# Design review: a minibinder against a DUF2750 domain-containing protein

Target, a DUF2750 domain-containing protein from Oceanospirillaceae: MRFTPYDEEYAAVPELRGAELLDYFLLRAFETEEVWSLREGKDWMIRDASEHRVMSLWPYKRYASDAALDIWQSGRPDAVALEYFLEDIIPELIADNILFDVMPRNGETGFLISPQKLASIFEGMMDAGEYRLDG

Starting binder, 71 residues in three helices: SEEDKKYIKKMKGKVKARKKSAEKVLASAEAAGSSPLYIAFPKRVVARYEAEQKALADGDLDAFHELMKER

Predicted structure:
């Protein structure tokens, strides 16, 4: 099994709302350096959600698998390295006006965020660590 | 070795940034009065990063890698 959340962590996730969902995703995806989503065949699953085209993101396979078993049964969980996500995937998604739906769970929308904003946040996290550890 | 020093410097950066993220999650959960489960988990993560920082400061890569298995 790849990385998996602690039991207490997994039990707590349904209670998270708003920015807590984003902050949780950032914590675990930055640590594992993996980003999980769903594939449909060879392409990422991108959905029409009322006013947006969205791609779901999770920090662990277990959450993506839960969502696939629940309401997105055509989706197959798959991961990419965080570096590839930031350098290759996000630039393509910016051109396509895709939003990220971060940590959807129990059939509920997670935290919606643009690829530009999410990339900026990850870059800030990496910069802070890199500049502060010379010593 | 020079390879170990370079690796340790890189990992110190990653652990520091990861710890900041965990501390933000913990602080937000405490401020919101979140459930004990959501407070306990980020506390556990912060504690592990503190242990990782000590292992890196000591140059103890075996201890560092053992701690990283809990991801």
């Amino acid at each position: 099994m790849r990385f998996t959340p602690y039991d207490e962590e997994y039990a707590a996730v349904p209670e998270l709302r708003g920015a807590e969902l984003l902050d949780y995703f950032l914590l675990r995806a930055f640590e594992t350096e993996e980003v999980w989503s769903l594939r449909e065949g060879k392409d990422w699953m991108i959905r029409d959600a009322s006013e947006h085209r969205v791609m779901s993101l999770w920090p662990y396979k277990r959450y993506a698998s839960d969502a696939a078993l629940d309401i997105w049964q055509s989706g197959r969980p798959d991961a990419v390295a965080l570096e590839y996500f930031l350098e290759d995937i996000i630039p393509e998604l910016i051109a396509d006006n895709i939003l990220f739906d971060v940590m959807p769970r129990n059939g509920e929308t997670g935290f919606l965020i643009s690829p530009q904003k999410l990339a900026s946040i990850f870059e800030g996290m990496m910069d802070a660590g890199e500049y502060r550890l010379d010593g | 070795s020079e390879e170990d020093k370079k690796y340790i410097k890189k990992m110190k950066g990653k652990v520091k940034a990861r710890k900041k993220s965990a501390e933000k999650v913990l602080a937000s959960a405490e401020a919101a009065g979140s459930s004990p489960l959501y407070i306990a988990f980020p506390k556990r993560v912060v504690a592990r990063y503190e242990a990782e920082q000590k292992a890196l400061a000591d140059g103890d890569l075996d201890a560092f890698h053992e701690l990283m298995k809990e991801r």

The target site combines hydrophobic residues (F3, Y6, A12, L16, Y24, L27, F30) with many acidic ones (E8, E9, E15, E20, D23, E31, E33) and the basic R28. Binder helix 1 runs along target D23, L27, F30 and E33, helix 2 lies against target Y6, A12 and Y24, and the binder's C-terminus reaches target F3 and E31.

All structures and outcomes here are model predictions, untested by experiment. Each trial alters the parent, the best binder so far, and changes always name binder residues.

1. E2D + K16A changes two helix 1 residues that have no stable contact with the target. The result is a large predicted loss, so the starting design remains the parent. Neither replacement engages the target. Binder R18 moves its hydrogen bond from the backbone of target E31 to that of F30, and binder R71 loses its bond to the E31 backbone. How the changes would cause this is unclear.

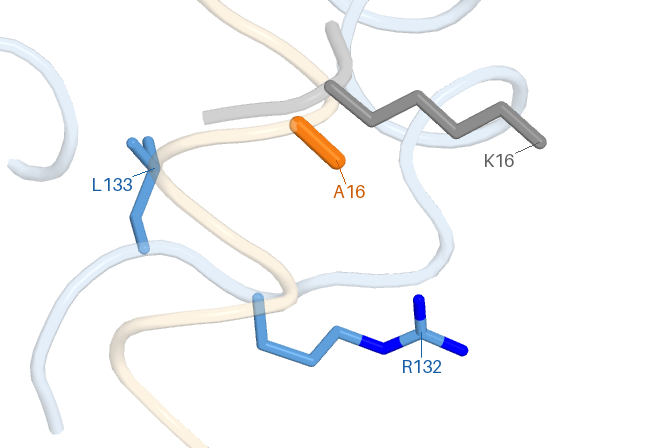
K16A near target R132 and L133, with the old side chain gray, the new one orange and target residues blue. Dashes in these pictures mark polar contacts in a single prediction; the text follows the consensus of the predictions, so the two can differ.

2. K16A + R44K pairs the same alanine with a change in helix 2, where R44 rests on target Y6 and forms a salt bridge with E8. It scores below the parent. Lysine keeps both interactions, while binder R18 again switches backbone partners. The contacts do not show which change is responsible.

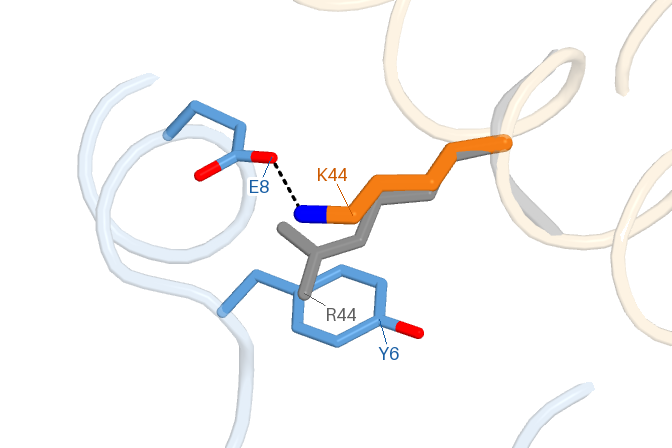
R44K beside target Y6 and E8.

3. K9I + K20Q replaces two helix 1 lysines, of which only K20 grazes the target, at A128. Predicted affinity is lower. The new residues make no additional contacts, and binder S34 loses its hydrogen bond to target E20. Removing positive charge may weaken attraction to this acidic site.

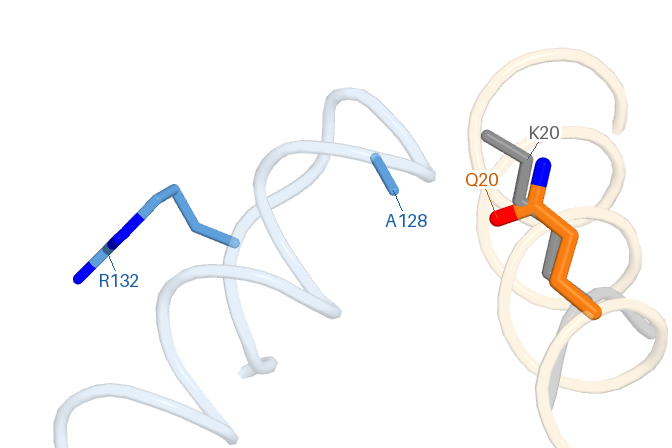
K20Q near target A128 and R132.

4. K9H + G13Y changes the noncontacting K9 and a helix 1 glycine that brushes target G129. The design scores far below the parent. Y13 only skims target G129, E130 and Y131, while binder S21 leaves target L27 and binder K24 loses its salt bridge to target D23. The bulky ring may disturb how helix 1 sits.

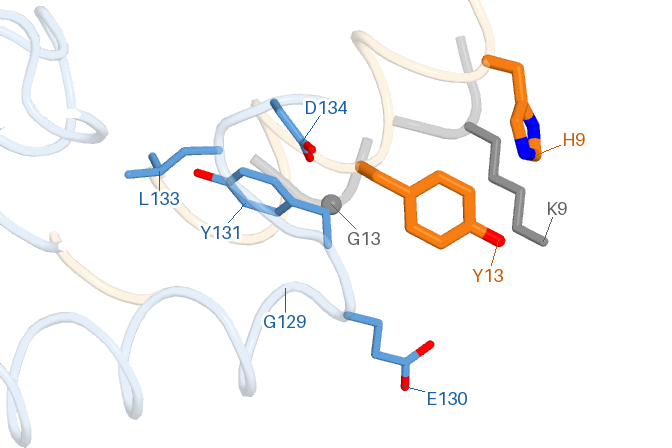
G13Y + K9H near target G129, E130, Y131 and L133.

5. G13Y + S21P + R44L combines that tyrosine with changes to S21, which lies on target L27, and R44, the partner of target Y6 and E8. The predicted loss is large. Y13 now packs against target Y131, R132 and L133, and P21 reaches target M125, but L44 cannot form the salt bridge. Proline may also distort helix 1, so added contacts need not mean a better fit.

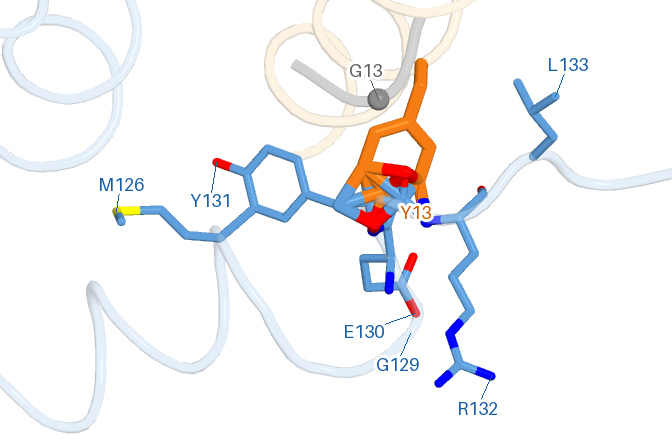
G13Y beside target Y131, R132 and L133.

6. K10L + A32K + R71V changes two helix 1 residues without lasting target contacts, plus the terminal arginine, which touches target F3 and E31 and hydrogen-bonds with E31 and Y60. This design is predicted to bind better and becomes the parent. L10 packs against target Y131, K32 forms a salt bridge with target E20, and V71 stays against target F3 and E31. A new anchor toward each end of helix 1 plausibly explains the gain, though no change is isolated.

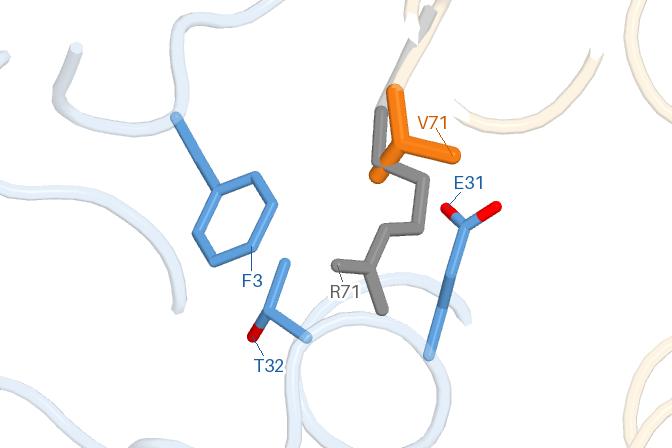
R71V beside target F3, E31 and T32.

7. A17Y + F41Y enlarges A17, which sits against target F30, and F41, which nestles among target E9, Y24 and L27. Predicted affinity is far lower. The binder cannot be placed reliably, so there are no new contacts to interpret. Crowding at either position is a possible cause.

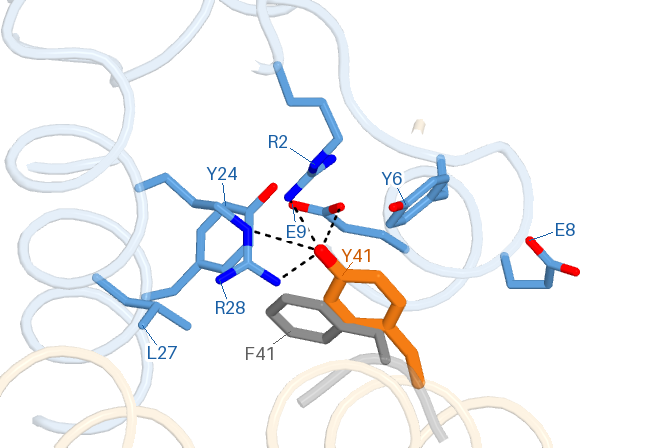
F41Y with target Y6, E9, Y24, L27 and R28.

8. K16A + S21F changes a lysine that now grazes target A128 and the serine on target L27. It scores below the parent. F21 contacts target L26, L27 and M125, but binder L10 leaves target Y131, and the salt bridges to target D23 and E20 disappear. The ring may pry helix 1 away, although K16A also appears in earlier losses.

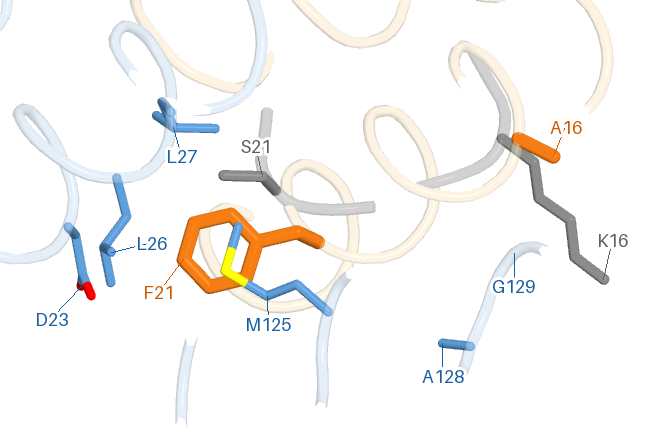
S21F + K16A near target L26, L27, M125 and A128.

9. A22V + R48V alters A22, at the edge of target L27, and helix 2 residue R48, which pairs with target E31 close to the like-charged target R28. A large predicted loss follows. V48 has no stable contact, V22 still only grazes target L27, and the binder shifts, losing its salt bridges to target D23 and E20. Either the missing charge or the added bulk at position 22 could drive the shift.

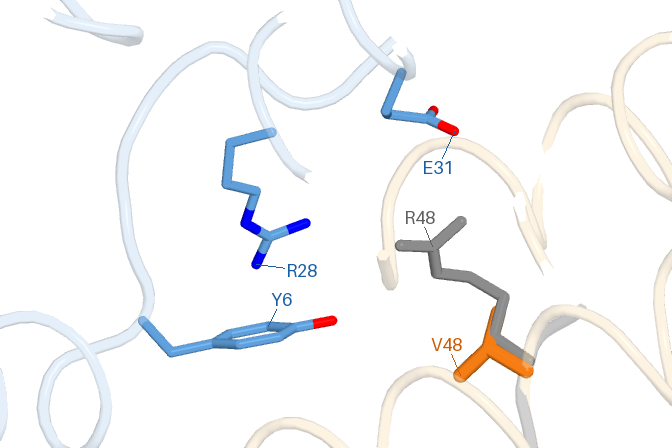
R48V near target Y6, R28 and E31.

10. K14R + R44Y + Y49M changes three interface residues. K14 contacts target E33 and Y131, R44 contacts target Y6 and E8, and Y49 packs against and hydrogen-bonds to target E31. The design is predicted to bind far worse. No dependable binding geometry emerges, possibly because two acidic target residues lose polar partners at once.

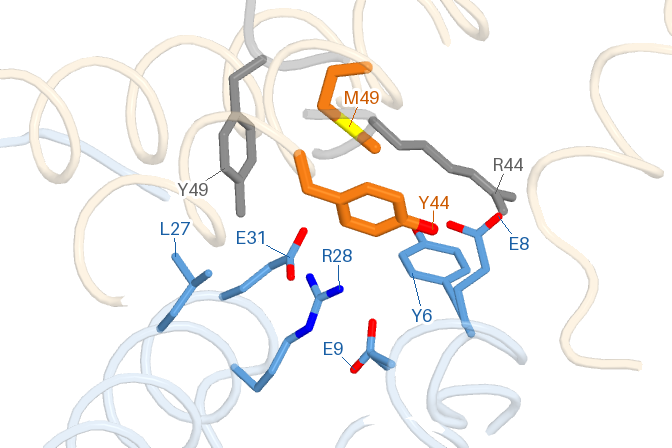
R44Y + Y49M with target Y6, E8, R28 and E31.

11. F41Y + V45T + E70D changes the ring on target E9, Y24 and L27, a valine lightly touching target Y6, L27 and R28, and a helix 3 glutamate near target Y6. It scores far below the parent. Y41 keeps the same neighbors and T45 hydrogen-bonds to target R28, but binder V25, L37 and Y38 lose packing on target L27, E8 and A12, respectively. Accommodating the new hydroxyls may unsettle the surrounding interface.

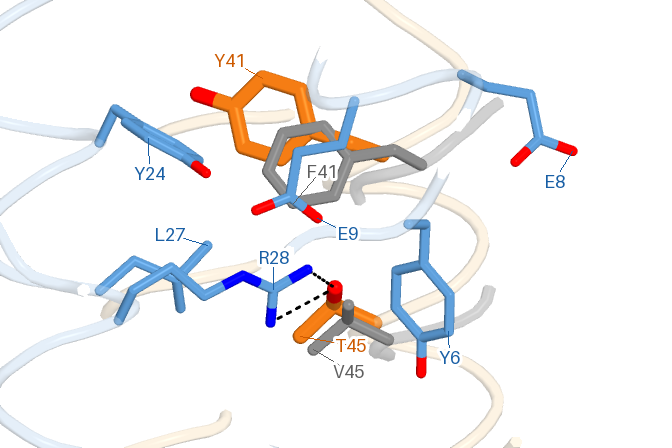
F41Y + V45T among target E9, Y24, L27 and R28.

12. S35K + Y49M replaces two hydrogen-bonding residues: S35, in a loop beside target E15, and Y49, on target E31. Predicted affinity is much lower. K35 only brushes target E15, M49 makes no lasting contact, and the salt bridges to target D23 and E20 are lost. An extra positive charge apparently cannot make up for well-placed side chains.

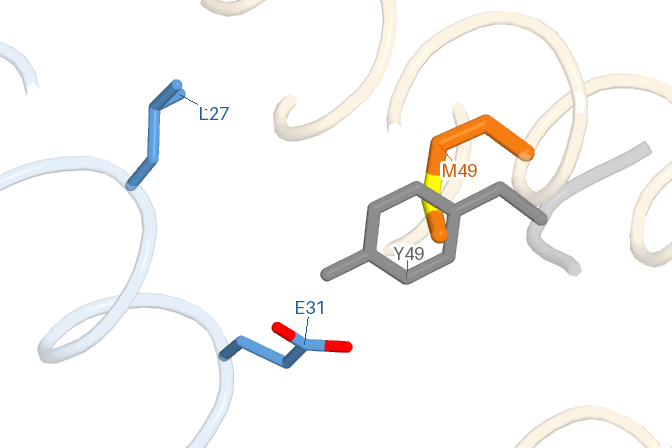
Y49M near target L27 and E31.

13. F41Y + R48E + V71F changes the ring against target Y24 and L27, the arginine paired with target E31, and the valine on target F3 and E31. The predicted loss is large, and the binder's placement is uncertain. E48 could repel target E31, but F41Y is also common to trials 7 and 11, so the cause is unresolved.

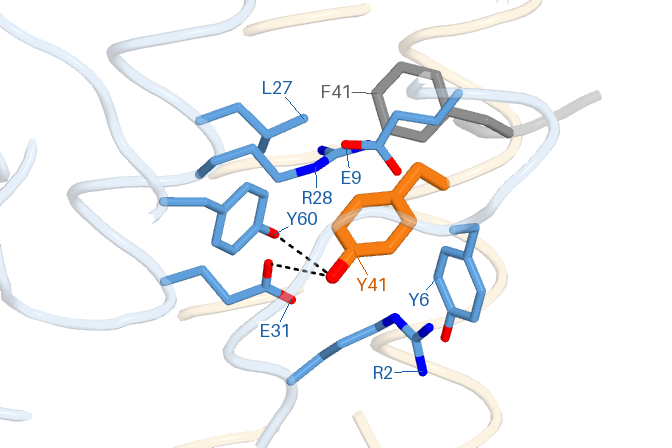
F41Y with target Y6, E9, L27 and R28.

14. P42L + V71R replaces a helix 2 proline that has no stable target contact and restores arginine where valine touches target F3 and E31. This is a predicted gain, and the design becomes the parent. L42 only grazes target L27, while R71 keeps the packing, bonds to the backbone of target E31 and uses its own backbone to bond to target R28. Binder L37 gains contact with target A11 and A12, and binder S34 again bonds to target E20. Removing proline may improve helix 2, though the arginine may contribute too.

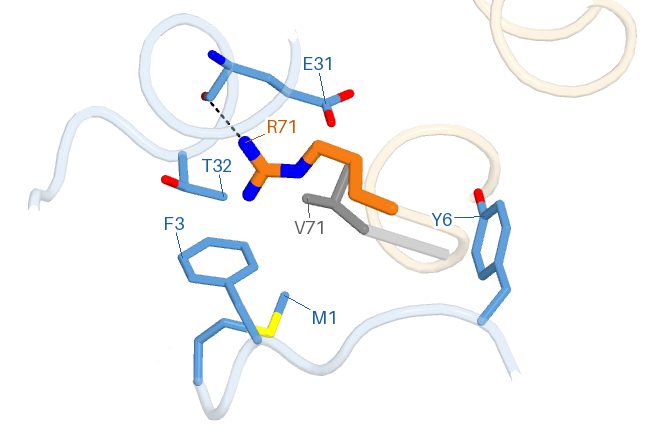
V71R beside target F3, Y6 and E31.

15. R48I + R71L replaces two arginines that engage target E31, R48 by a salt bridge and R71 by packing and a bond to its backbone. The design scores about level with the parent, which is kept. I48 merely brushes target Y6, while L71 packs on target E31 and bonds through its backbone to target Y6 and R28. Binder R44 loses its salt bridge and binder Y49 its hydrogen bond. Less repulsion from target R28 may offset these losses, although such relief does not rescue trials 9 or 13.

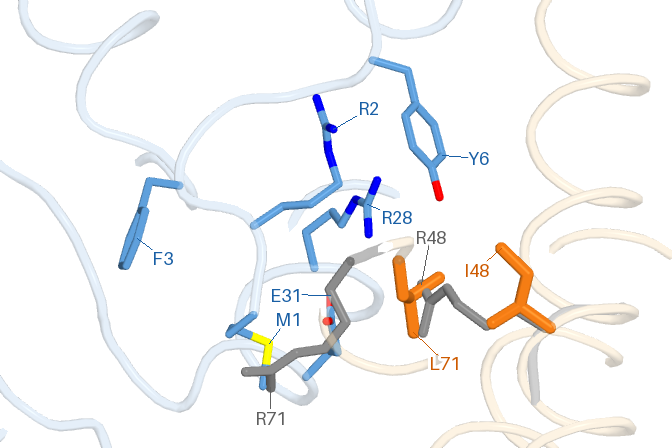
R71L + R48I near target F3, Y6, R28 and E31.

16. Y38F + F41E + R44S alters the face of helix 2. Y38 lies on target A12 and L16, F41 among target Y6, E9, Y24, L27 and R28, and R44 on target Y6 and E8. The design is predicted to bind worse. F38 leaves target L16, S44 has no lasting contact, and E41 pairs with target R28 but sits close to the acidic E8 and E9. Repulsion and lost packing probably outweigh the new salt bridge.

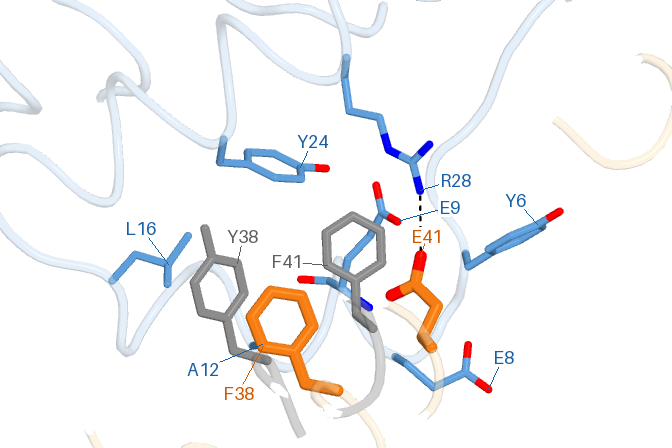
F41E + Y38F among target E8, E9, A12, L16 and R28.

The best design comes from trial 14 and scores far above the start. It carries K10L + A32K + P42L, with position 71 back to arginine.

Final binder: SEEDKKYIKLMKGKVKARKKSAEKVLASAEAKGSSPLYIAFLKRVVARYEAEQKALADGDLDAFHELMKER

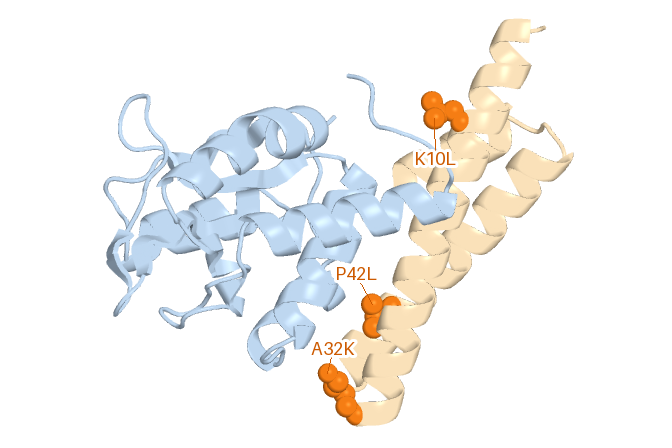
The final complex, with the target pale blue, the binder pale orange and the K10L, A32K and P42L side chains as orange spheres.

The predictions favor a binder that covers the target's hydrophobic patches and offers basic or hydroxyl groups to the surrounding acids. On helix 1, that means a hydrophobic L10 for target Y131, a small A17 against target F30, basic K14 and R18 for target E33, and K32 beside target E20. Binder loop residues S34 and S35 supply hydrogen bonds to target E20 and E15.

On helix 2, the favored design has L37 and Y38 over target A12, F41 against target Y6, Y24 and L27, leucine in place of proline at 42, and R44 by target E8. Binder R48, Y49 and R71 gather around target E31, although aliphatic residues at 48 and 71 together are tolerated in the final design.

The predictions argue against tyrosine or glutamate at binder position 41, methionine at 49, bulky rings at 13, 17 or 21, proline at 21, and replacing K9, K16 or R44. All of these cautions come from combined changes, so none is established for a single residue.